# Fitting a minibinder to a bacterial zinc-dependent peptidase

This site on a bacterial zinc-dependent peptidase mixes acidic side chains with aromatic and aliphatic ones. A binder must cover the nonpolar surfaces without stranding charged groups away from water or a partner. All structures and outcomes described here were computed, and none was measured in a laboratory.

Target sequence: MNWFRRWRRTRILARHNIAQAAFDATVAALPILHGLTPEDLHRLREQASLLIHRKAFSAAGGAEVDEAMQRVIAVQACLLTLNLDEDSYDGWSEIILYPEEFLREREEMDEAGVVHHTRDILAGESWHGGPLVLSLADVEASGQADGFNVVLHEFAHKLDMLNGDANGYPPLHRGMDAATWARDFGTAYEDLCARVDAGEDTPIDPYATHDPGEFFAVLTEAFFEIPHVVHAEYPAVYAQLRLFYRQHPLARLEAAHA

Starting binder, 84 residues: MSEELERIAKELRKALKEDYKRFYKAAFKFAKFVERNKKDFELSREAFRLYLEFLEAATPEKKRFLRRIERHFRETLYFLERLR

Each mutant was built on, and compared with, the current lead, the best design up to that point.

## Tyr24Ser + Glu35Tyr + Thr76Val

In the binder's helix 2, Tyr24 lay against the target's Val196 and Pro206, and Glu35 against its His210. Thr76, in helix 4, had no lasting contact. Predicted affinity fell sharply, and the mutant could not be placed reliably. Losing the tyrosine ring may have mattered, but the edits were not separated.

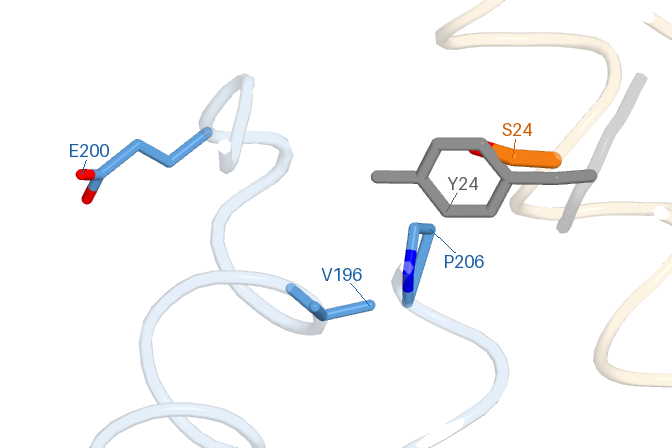
Tyr24Ser near the target's Val196 and Pro206, with the old side chain gray, the new one orange and target residues blue. Each close-up shows one of several predicted models, with close polar atoms joined by dashes; a bond that most other predictions lack is treated as absent in the text.

## Ala31Arg

Ala31, in helix 2, only grazed the target's His210. The mutant ranked lower and had no dependable binding position. Arginine may have been too bulky here.

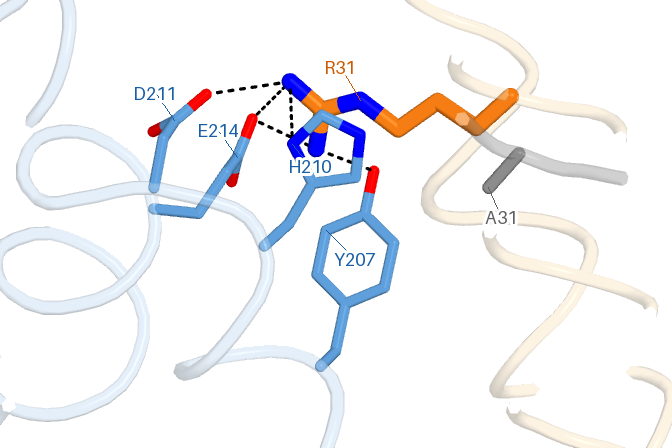
Ala31Arg with the target's Tyr207, His210, Asp211 and Glu214.

## Arg64Met

Arg64, in helix 4, formed a salt bridge with the target's Asp146 and rested on its Phe148. Computed binding was essentially unchanged, so the edit was not kept. Methionine gave up the salt bridge but still met Phe148, suggesting that nonpolar reach mattered more than charge.

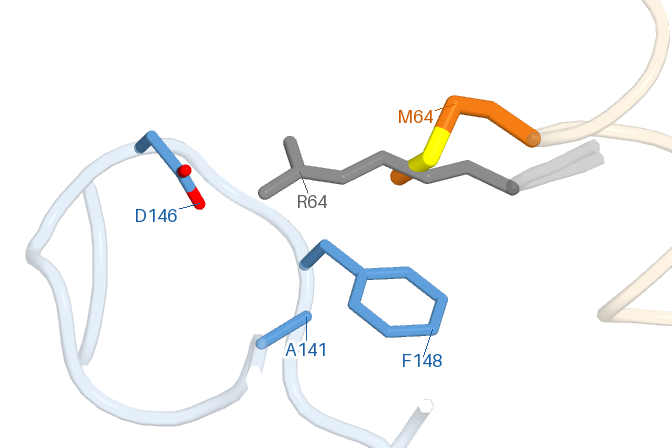
Arg64Met beside the target's Asp146 and Phe148.

## Lys21Leu

Lys21, in helix 2, lay against the target's Gly199, hydrogen-bonded to its backbone and paired with the target's Asp201. Predicted affinity was lower, and no trustworthy complex emerged. Leucine cannot make those polar interactions, though the cause remained uncertain.

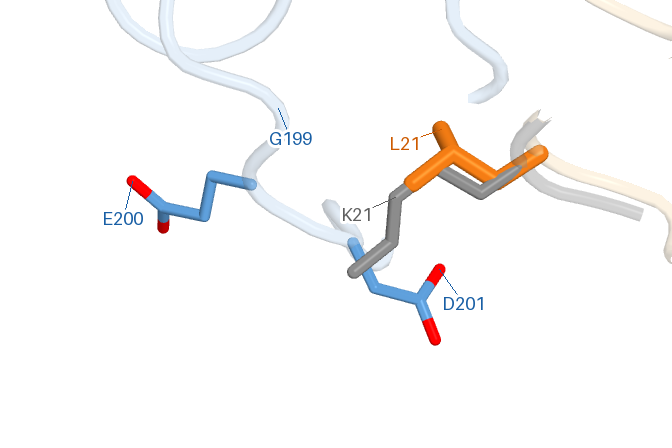
Lys21Leu with the target's Gly199, Glu200 and Asp201.

## Leu77Ile

Leu77, in helix 4, sat against the target's Tyr98 and Leu103. Predicted affinity rose, and this mutant became the current lead. Isoleucine kept those partners and added the target's Val133, so branching nearer the backbone probably fitted this hydrophobic patch better.

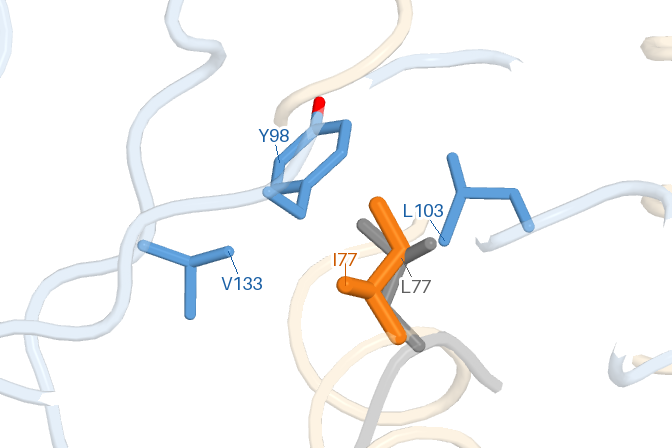
Leu77Ile among the target's Tyr98, Leu103 and Val133.

## Arg84Glu

In the current lead, the terminal Arg84 just brushed the target's Val114. Computed binding went down. Glutamate made only glancing contact with the target's Arg106, Val115 and His116, which explained little. Extra negative charge may have been unwelcome near an acidic surface.

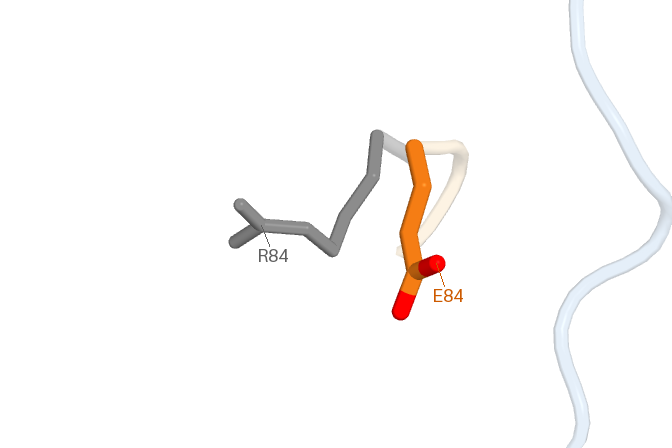
Arg84Glu, with no target residue near enough to draw.

## Glu75Pro

Glu75, in helix 4, leaned on the target's Trp127. The mutant ranked about level with the current lead and was set aside. Proline touched both Trp127 and the target's Leu122, and this nonpolar contact may have offset its usual cost to a helix.

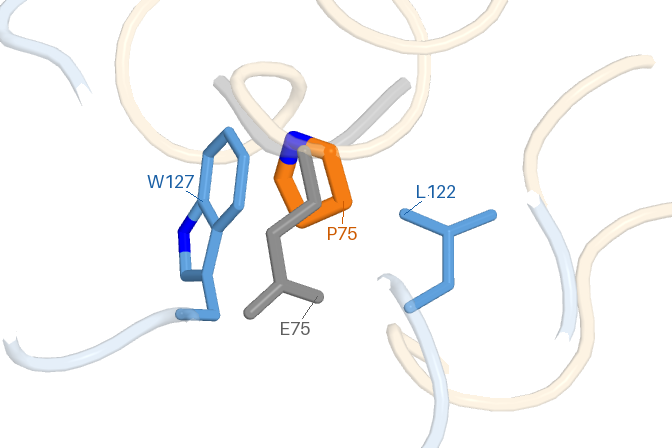
Glu75Pro beside the target's Leu122 and Trp127.

## Arg68Asn

Arg68, in helix 4, lay along the target's Phe148 and Tyr207 and formed salt bridges with its Asp205 and Glu221. Predicted affinity fell steeply, leaving no credible bound arrangement. Short, neutral asparagine presumably could neither span the rings nor satisfy the carboxylates.

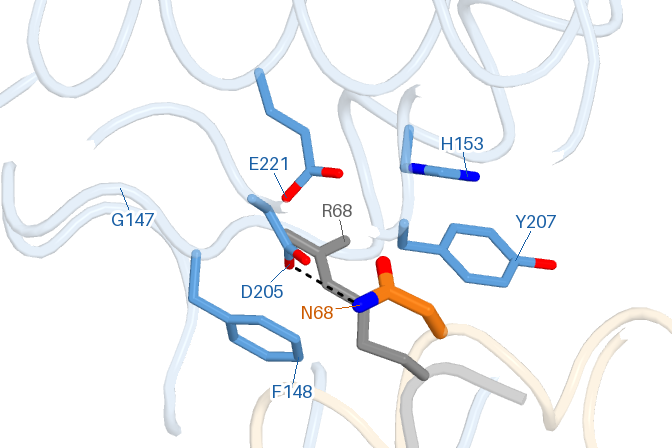
Arg68Asn with the target's Phe148, Asp205, Tyr207 and Glu221.

## Arg64Val

In the current lead, Arg64 still rested on the target's Phe148. Computed binding went down by a wide margin. Valine scarcely reached the ring. Since methionine had been tolerated, length seemed important, although valine's weak helix preference may also have contributed.

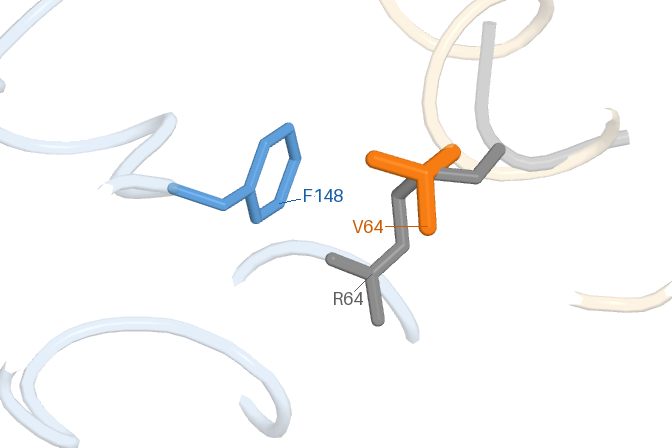
Arg64Val next to the target's Phe148.

## Glu75Asp

This edit shortened the binder's Glu75, which touched the target's Trp127, while preserving its charge. Predicted affinity was lower. Aspartate still touched the ring, so the contact itself gave no explanation. It may have offered less nonpolar surface than either glutamate or proline.

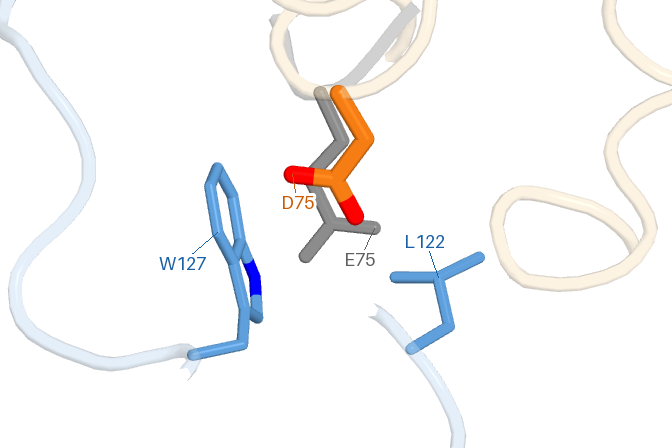
Glu75Asp with the target's Leu122 and Trp127.

## Tyr24Thr + Phe28Pro + Phe41Tyr

The binder's Tyr24 covered the target's Val196 and Pro206, and Phe28 covered its Tyr207 and His210. Phe41, in helix 3, met the target's Arg119 and Leu122. The combination ranked lower. Thr24 retained only Pro206, Pro28 had no stable partner, and Tyr41 instead hydrogen-bonded to the target's Asp110. Lost aromatic packing or a proline-distorted helix 2 could have been responsible, but no edit was isolated.

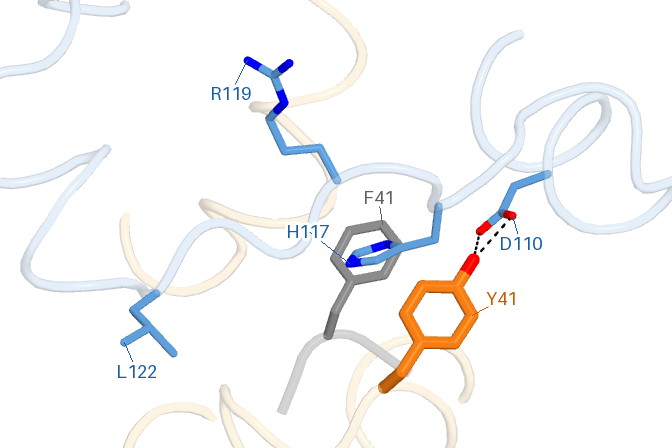
Phe41Tyr with the target's Asp110, Arg119 and Leu122.

## Phe79Thr

Phe79, in helix 4, packed against the target's Thr118 and Leu122. Predicted affinity fell. Threonine reached only Thr118, and was probably too small and polar to replace the ring.

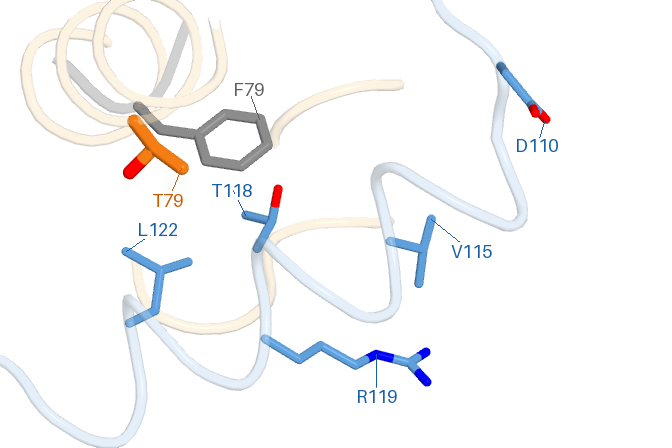
Phe79Thr near the target's Thr118 and Leu122.

## Arg71Lys

Arg71, in helix 4, formed salt bridges with the target's Glu154 and Glu214 and hydrogen-bonded to its His157. Computed binding went down. Lysine preserved these interactions and added a hydrogen bond to the target's His153, so missing partners were not the cause. Arginine's broad, flat guanidinium group may have fitted the polar cluster better.

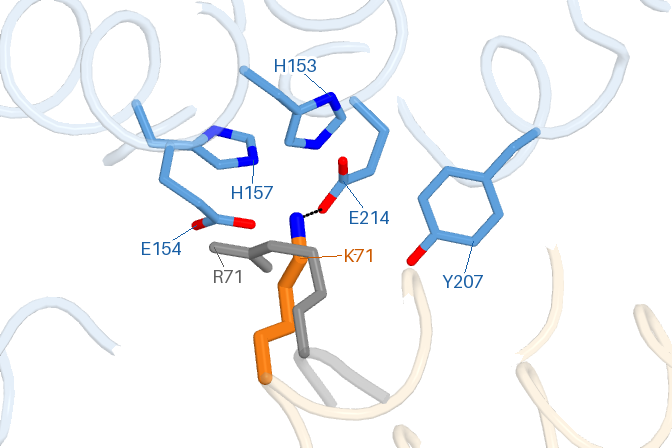
Arg71Lys among the target's His153, Glu154, His157 and Glu214.

## Arg67Lys

Arg67, in helix 4, paired with the target's Glu100. Predicted affinity was much higher, and this mutant, retaining Ile77, became the current lead. Lysine made the same salt bridge, while contacts elsewhere shifted, the binder's Phe65 gaining the target's Pro206, for example. These changes did not clearly explain so large a gain.

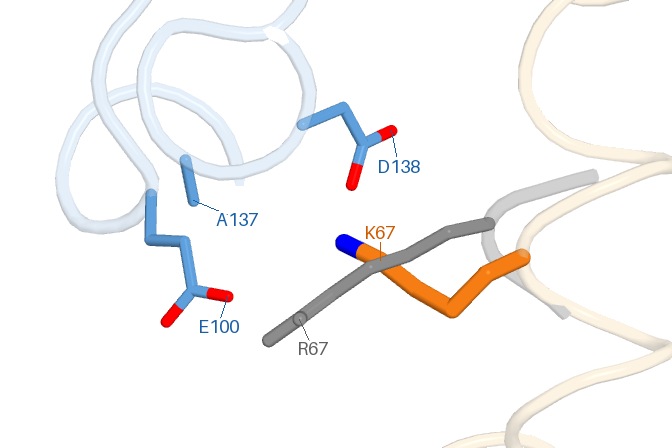
Arg67Lys with the target's Glu100, Ala137 and Asp138.

## Lys21Pro + Glu70Arg + Glu81Ile

The binder's Lys21 now touched the target's Asp197. In helix 4, Glu70 hydrogen-bonded to the target's Tyr98, and Glu81 lay against its Ala60 and Phe102. Computed binding went up, and all three edits were carried forward.

Pro21 settled against the target's Gly199. Arg70 kept the Tyr98 bond and gained salt bridges with the target's Glu100 and Asp138, while Ile81 extended its packing to the target's Ile96 and Tyr98. Better charge matching and fuller nonpolar coverage were both plausible reasons, but no single edit could be credited.

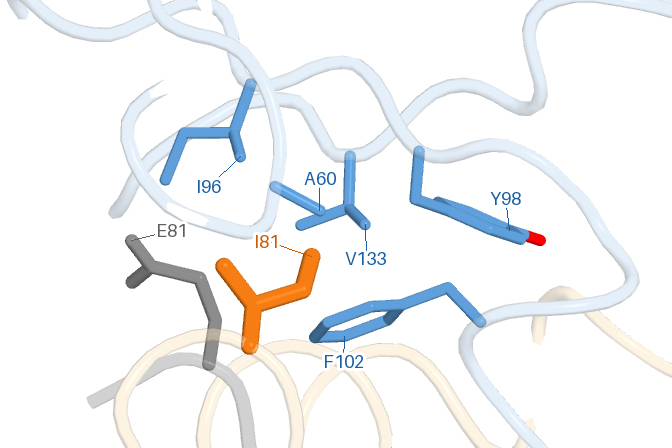
Glu81Ile among the target's Ala60, Ile96, Tyr98 and Phe102.

## Lys21Pro + Arg67Lys + Glu70Arg + Leu77Ile + Glu81Ile

The best design overall carried these five edits. It ranked far higher than the starting binder, with a confidently predicted interface.

Final sequence: MSEELERIAKELRKALKEDYPRFYKAAFKFAKFVERNKKDFELSREAFRLYLEFLEAATPEKKRFLKRIRRHFRETIYFLIRLR

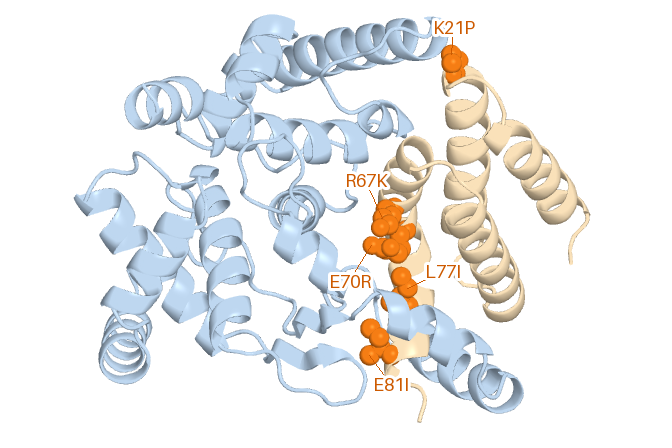
The final complex, with the target pale blue, the binder pale orange and side chains that differ from the start as orange spheres.

## What the target wants from a binder

The predictions favored a helix 4 that presented positive charges to the target's acidic groups: Arg68 toward Asp205 and Glu221, Arg71 toward Glu154 and Glu214, and Lys67 toward Glu100. Arginine and lysine were not interchangeable, and the preference depended on position.

They also favored well-fitted nonpolar surfaces, with binder Ile77 against the target's Tyr98, Leu103 and Val133, a large ring at 79, and a side chain at 64 long enough to reach the target's Phe148. Binder Pro21, Arg70 and Ile81 were supported only as a group, as was keeping the aromatics at 24, 28 and 41.

The predictions argued against short replacements at binder positions 64, 68 and 79, and against leucine at 21, arginine at 31, aspartate at 75 and glutamate at 84.